# Reading a nanobody's interface with ribosomal protein uL10

The starting design is a nanobody, a single antibody domain, that meets its target with all three binding loops (CDR1, CDR2 and CDR3) and part of its framework. The target is the large ribosomal subunit protein uL10 from Nitrospinota, or possibly one domain of it. Every structure and every effect on binding described here is computed, and none is measured.

Target sequence: MPTPVKAKEIERLNGVFAKAKSAVLANYQGLSAEQMTQLRSHMRERSLEFKVIKNTLARIAAKNTPFEVLDTSWEGPVSIIVSFDDEVAPAKALSDFAKSGAEKNPQVVCGVVDGQAVTPEQVKALADLPSKEVLISQMLSVMQGPTRNFVGVFASLQRSLVGTLDAIREKKAQQG

Starting nanobody: EVQLVESGGGLVQAGGSLRLSCVASGITISRRPMAWYRQPPGNERDWVATILSRGTIYADSVKGRFTVSRDNAKNTLYLQMNSLEPEDTATYYCWDFRYNIWGQGTLVTVSS

Computed backbone of the complex, before any changes:
Amino acid sequence: MPTPVKAKEIERLNGVFAKAKSAVLANYQGLSAEQMTQLRSHMRERSLEFKVIKNTLARIAAKNTPFEVLDTSWEGPVSIIVSFDDEVAPAKALSDFAKSGAEKNPQVVCGVVDGQAVTPEQVKALADLPSKEVLISQMLSVMQGPTRNFVGVFASLQRSLVGTLDAIREKKAQQG
Amino acid sequence: EVQLVESGGGLVQAGGSLRLSCVASGITISRRPMAWYRQPPGNERDWVATILSRGTIYADSVKGRFTVSRDNAKNTLYLQMNSLEPEDTATYYCWDFRYNIWGQGTLVTVSS
């Protein structure tokens, strides 16, 4: 029987797992306390949830959530990087951390995107995609081109945004 | 009912090109997460590519040679395969990310 403190942590983790859009599990073995502090700060700057979690609690909390697919991946000193609204942010943040010149980097164990497990190879590939912020910036740069195309670019942007919203709505309906 | 039907497979010589199609019914593919997988003879299914709203990711073995696209009007996902090698010989499958459903597959054979 879990203690009241453990029961509260399980409930909190279950809430996180139920709402997460994407996550990456990473093994932090070999990282110093200073390196872990740098990693936490890096993730906070990107508004990502970063937690070192106790594997037994994570297994319980993942039940009846999209994270249930990771049941066999909870081994060793594992942390989780979670985004609630972005498919690629956790993968991209880890890649950016590695590029910042860190001496040691956490090793990707696996991930979850929209309720489907993804391999370390897939996580690496996700890191190469533009973030929402970069994608929006790229779309705005096109709008700042020749004025003759302004109306056409605006209409294209509206269609793109509507399509994205429909995909989100459709997923919610399937999960409901 | 949701169905995915792959087509366009066949025999092609090394260095050649082939385009596979995956026609969807029962769903609209616009902006849906979808993937291509392949199963070489006698081997496990391997990931080829995944198309997301943010862009497309590719396995290292096909990056630069294969391109995924979709035609929303035809409700069809495409896999353009260039510079084919004998190692690309496999049955190719289309996969819908959210329904977790597979098509029947289409066989691609690359001769040396």

Residues are numbered sequentially along each chain, without an antibody numbering scheme. The binder's framework sits against a target helix, with Trp47 on Glu121 and Gln122 and salt bridges from Asp60 to Lys124 and Lys63 to Asp128. In CDR2, Ile57 rests on the same helix while Arg54 reaches toward the target's Asp86. In CDR3, Trp95 and Phe97 lie against the target's strand residue Gln116, and in CDR1, Arg32 pairs with the target's Glu170.

## The CDR1 and CDR3 loops

What happens when P33D in CDR1 and N100D in CDR3 are made together? The variant is expected to be a much weaker binder than the starting design. The binder's Pro33 only grazes the target's Asp114, and Asn100 only grazes Gln116. With both replaced, the model finds no reliable placement for the nanobody. An aspartate beside Asp114 may be repelled, but the two changes cannot be judged separately.

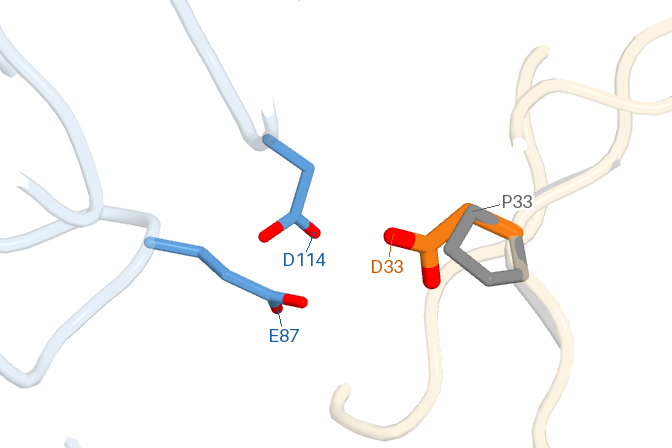
P33D overlaid on the earlier pose near the target's Glu87 and Asp114, with the old side chain gray, the new one orange and target residues blue. Only one of the repeated predictions is pictured each time, with dashes for its possible hydrogen bonds; the text follows the consensus of the predictions, so the two can differ.

How does F97S in CDR3 fare? It is predicted to bind more tightly and becomes the running best. Phe97 lies across the target's Val113, Asp114 and Gln116, with a backbone hydrogen bond to Gln116. Ser97 touches only Gln116, and the nanobody shifts. Since contact is lost at this position, the gain may come from a small side chain letting the whole binder settle differently.

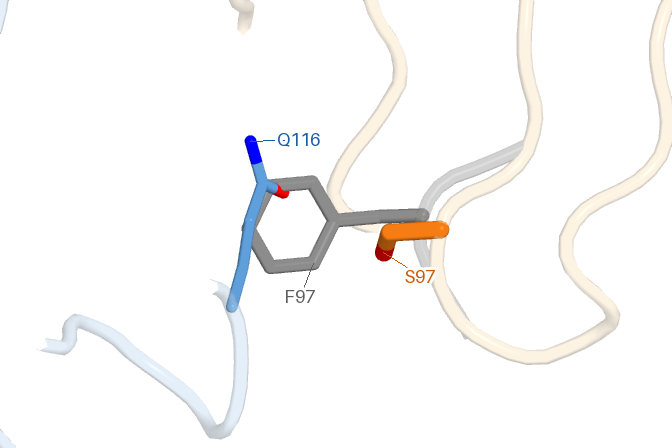
F97S beside the target's Gln116, with the old binder overlaid on the new pose.

## CDR2 and the neighboring loops

What comes of pairing R31K in CDR1 with R54Y in CDR2? The pair is expected to make a stronger binder, and both changes carry forward. Position 31 stays marginal, brushing the target's Asp166 as arginine and Glu170 and Gln174 as lysine.

More happens at position 54. Arg54 forms a salt bridge with the target's Asp86 but sits near the like charge of Lys132. Tyr54 gives up both, lies against Glu87, Val88 and Leu129 through Lys132, and hydrogen bonds to the backbone of Pro130, Ser131 and Lys132. Its own backbone bonds to Thr164. Meanwhile the binder's Ser53 trades a hydrogen bond to Glu87 for a backbone bond to Asp114, and Trp95 leaves Gln116. A neutral ring plausibly suits this partly nonpolar patch, though Lys31 may share the credit.

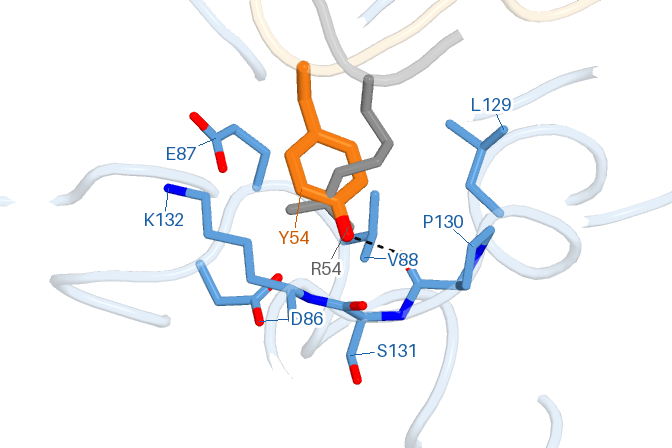
R54Y among the target's Asp86, Glu87, Val88 and Leu129 through Lys132.

What does S97F, which restores the original CDR3 residue, do in this setting? Predicted binding is far weaker than for the running best. Ser97 now touches and hydrogen bonds to the target's Gln116, whereas the phenylalanine variant has no dependable pose. The ring cannot form a side-chain hydrogen bond, and its bulk may fit poorly with the way the nanobody now sits.

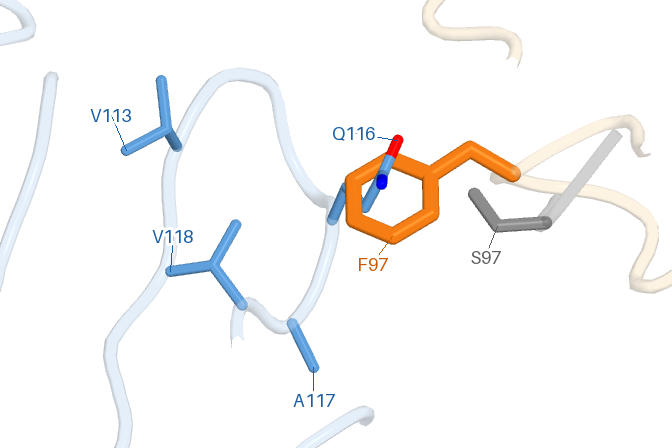
S97F overlaid on the earlier pose near the target's Val113, Gln116, Ala117 and Val118.

Where does Y54G leave the design? It is expected to be a much weaker binder, so the tyrosine stays. Glycine has no side chain to cover the target's Val88 and Leu129 or reach the backbone beyond, and the model cannot place the variant with confidence. Lost packing and a more flexible CDR2 could both contribute.

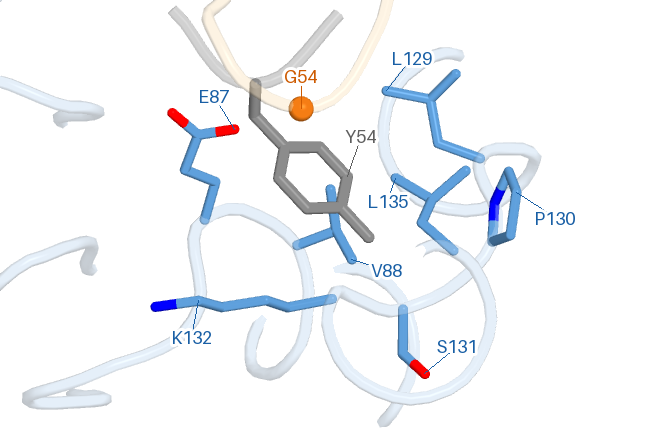
Y54G with the target's Glu87, Val88, Leu129 through Lys132, and Leu135.

What about K31N in CDR1 together with G55T in CDR2? This variant is predicted to bind far more weakly and is set aside. Lys31 only skims the target's Glu170 and Gln174, Gly55 only skims Gly163, and no convincing complex emerges once they are replaced. Such light contacts do not explain the loss. Threonine might disfavor a loop shape that glycine allows, but neither change is tested alone.

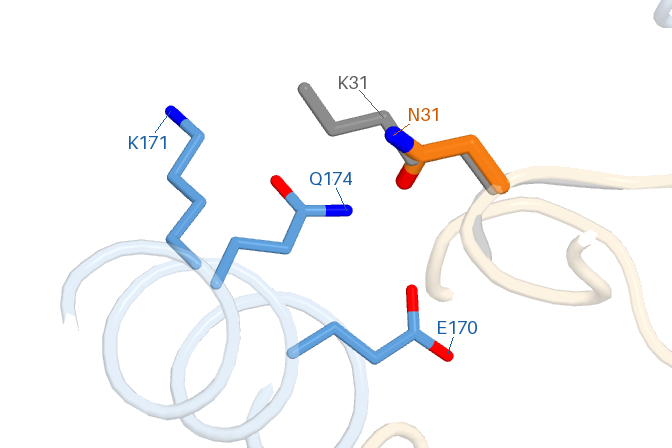
K31N overlaid on the earlier pose near the target's Glu170, Lys171 and Gln174.

How does the design respond to I57S in CDR2? The prediction is for much weaker binding. Ile57 nestles against Gln122, Ala125 and Leu126 on the target helix and Leu129 just after it. With serine, the binder's position becomes uncertain. A short polar side chain is probably a poor cover for this largely hydrophobic surface.

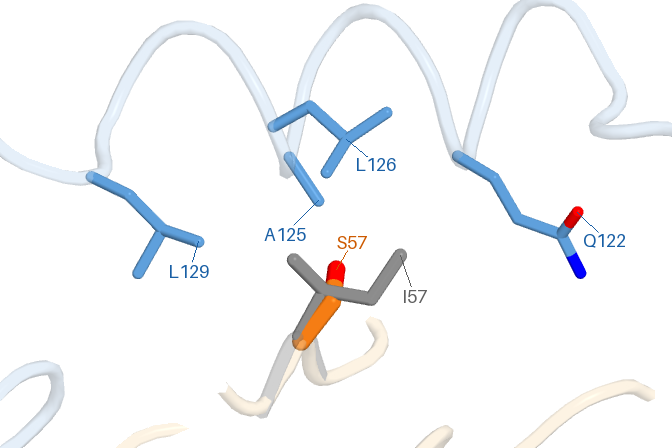
I57S overlaid on the earlier pose against the target's Gln122, Ala125, Leu126 and Leu129.

What is the effect of S53D, also in CDR2? Here the model expects a far weaker binder. Ser53 hydrogen bonds to the target's Asp114 through both its backbone and its side chain, while the aspartate variant yields no trustworthy pose. The likely trouble is that a hydroxyl able to donate to Asp114 has become a negative charge facing another.

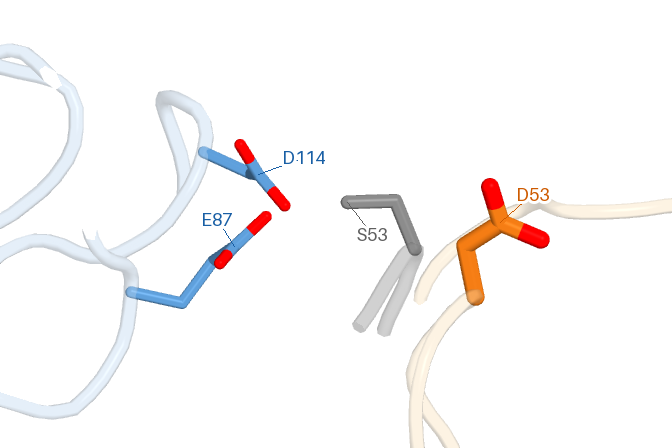
S53D near the target's Glu87 and Asp114.

Do I51L in CDR2 and R98H in CDR3 make a difference? The variant is predicted to bind about as tightly as the running best, and neither change is kept. The pose moves, but neither position holds a lasting contact with the target before or after, which fits the neutral result.

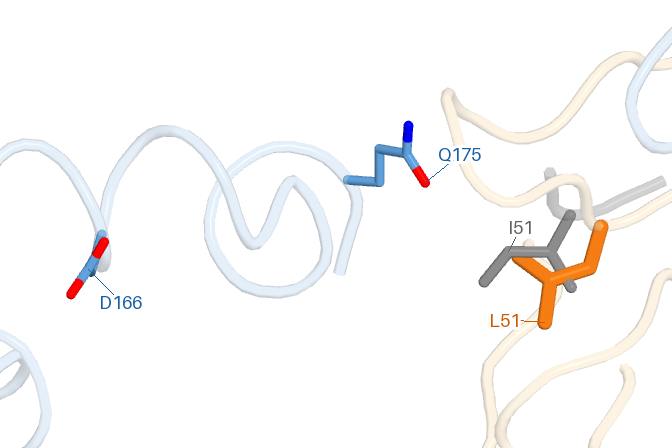
I51L, shown with the target's Asp166 and Gln175.

How do T50S and Y54D work together in CDR2? They are expected to give a much weaker binder. Thr50 makes only glancing contact with the target's Gln116 and Gln122, while Tyr54 is extensively engaged, and the variant has no reliable pose. Aspartate removes the ring and brings a negative charge near the target's Glu87. That is a plausible cause, although T50S cannot be ruled out.

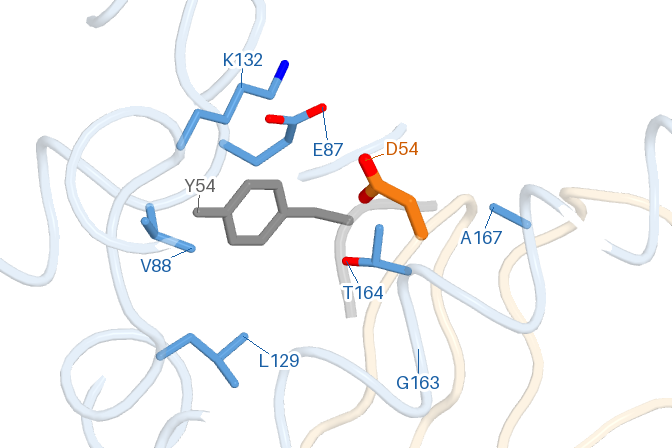
Y54D overlaid on the earlier pose among target residues including Glu87, Val88, Leu129 and Lys132.

And Y54T on its own? Binding is predicted to be far weaker. Thr54 touches and hydrogen bonds to the target's Glu87 but loses the tyrosine's reach to Val88 and Leu129 through Lys132. As the pose shifts, the binder's Leu52 meets Val113, and Ser53 abandons Asp114 for Glu87. The new polar contacts apparently cannot replace the ring's packing and the hold on Asp114.

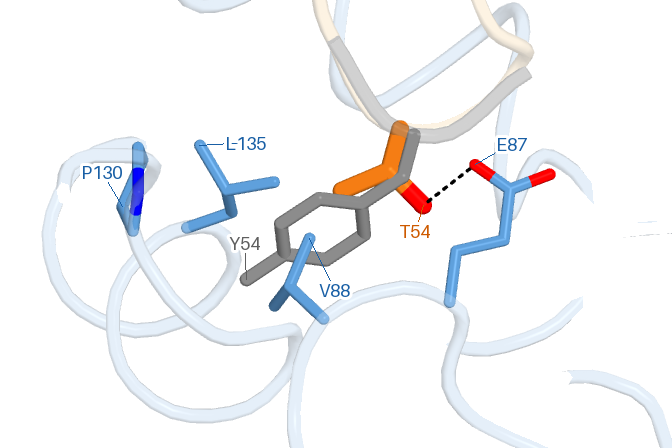
Y54T near the target's Glu87, Val88, Pro130 and Leu135, with the old binder overlaid on the new pose.

What if Y54G and I57S are combined? The result is expected to bind much more weakly, as with either change alone. Both of these large CDR2 side chains normally touch the target's Leu129, from within their respective patches, and without them the model finds no secure placement. Neither change makes up for the other.

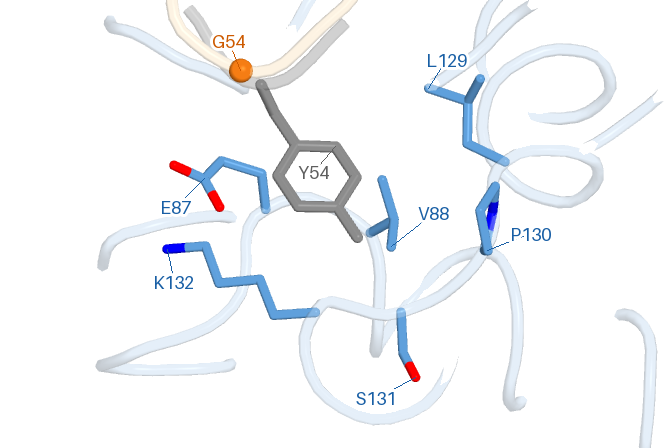
Y54G overlaid on the earlier pose near the target's Glu87, Val88 and Leu129 through Lys132.

What does Y54F, the removal of a single hydroxyl, do? The variant is predicted to bind more tightly and becomes the running best. The tyrosine's hydrogen bonds disappear and the pose shifts. Phe54 keeps contact with the target's Glu87, Val88 and Leu129, leaves Pro130 through Lys132, and gains Val113, Asp114 and Leu126. The binder's Pro33 also comes to rest on Asp114. Freed of its hydroxyl, the ring seems to find a better home among valines and leucines.

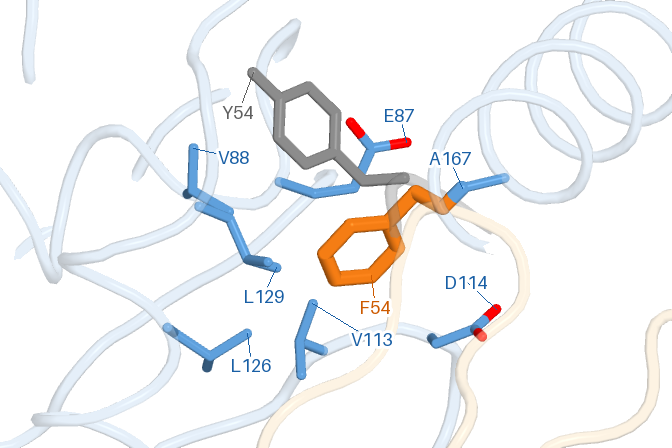
Y54F among target residues including Glu87, Val88, Val113, Asp114, Leu126 and Leu129.

## Around the target's Asp114 and Gln116

How does P33I in CDR1 compare with the running best? It is expected to be a far weaker binder. Pro33 rests on the target's Asp114, and Ile33 extends that contact to Gln116. But the nanobody moves, and Ser53 loses its backbone hydrogen bond to Asp114 while Ser97 loses its bond to Gln116. The larger side chain appears to gain contact at its neighbors' expense.

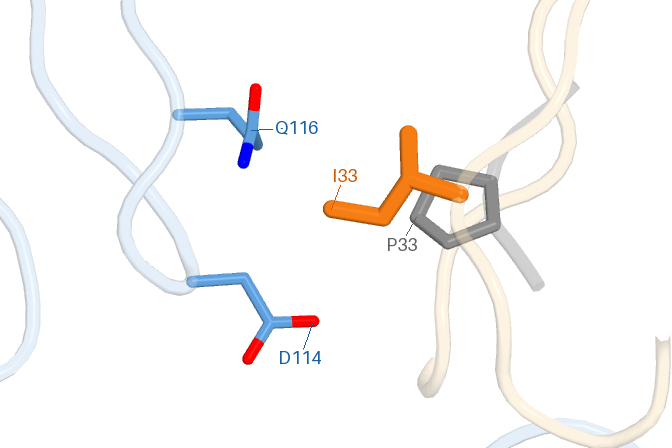
P33I against the target's Asp114 and Gln116.

What follows from S53G in CDR2? Predicted binding weakens, though less than it did with aspartate in the earlier design. The pose shifts, and Gly53 keeps the backbone hydrogen bond to the target's Asp114 but lacks serine's side-chain bond. This suggests that the hydroxyl makes a contribution of its own.

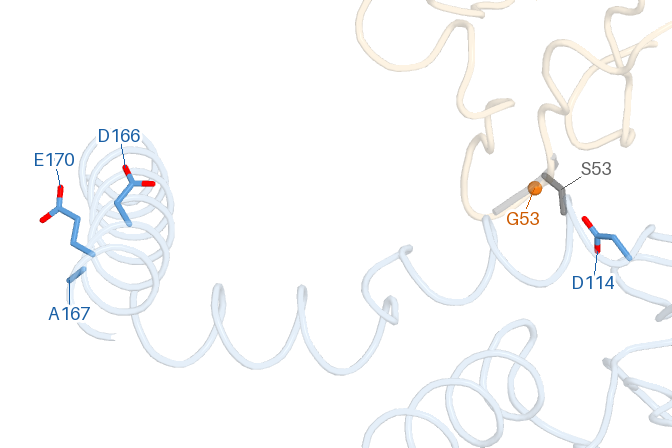
S53G with the target's Asp114, Asp166, Ala167 and Glu170.

What does S97L bring to CDR3? The variant is predicted to bind more weakly, so serine remains. Leu97 leans on the target's Gln116 where Ser97 hydrogen bonds to it, and in the shifted pose the binder's Leu52 meets Asp114. Taken with the phenylalanine results, this points to a preference for a small polar residue over a bulky nonpolar one.

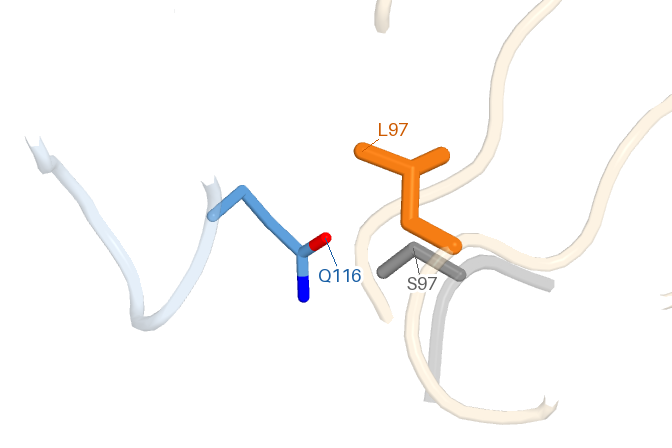
S97L beside the target's Gln116.

## The interface as a whole

The best design overall is the Y54F variant, which differs from the start by R31K, R54F and F97S. It is expected to be a much stronger binder than the starting design, and its interface is modelled with confidence.

Final nanobody: EVQLVESGGGLVQAGGSLRLSCVASGITISKRPMAWYRQPPGNERDWVATILSFGTIYADSVKGRFTVSRDNAKNTLYLQMNSLEPEDTATYYCWDSRYNIWGQGTLVTVSS

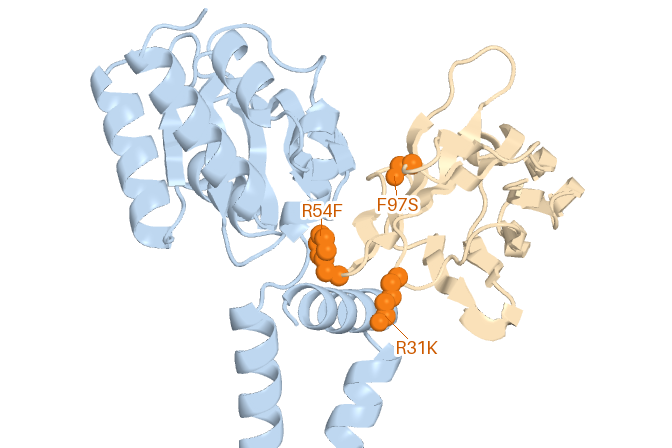
The final complex, with the target pale blue, the binder pale orange and the side chains that differ from the start as orange spheres.

The predictions favor a hydrophobic center supplied by CDR2. The binder's position 54 does best with phenylalanine against the target's Val88, Val113, Leu126 and Leu129, while Ile57 covers the adjoining Ala125, Leu126 and Leu129. Beside that center, they favor compact residues: Ser53 hydrogen bonding to the target's Asp114, Pro33 resting on Asp114, and Ser97 hydrogen bonding to Gln116. In the framework, Trp47 and the salt bridges from Asp60 and Lys63 hold the target helix in both the starting and final models, though no variant tests them.

The predictions argue against small side chains at binder positions 54 and 57, bulky nonpolar ones at 33 and 97, and the loss of the hydroxyl at 53, above all when it puts a negative charge next to the target's Asp114.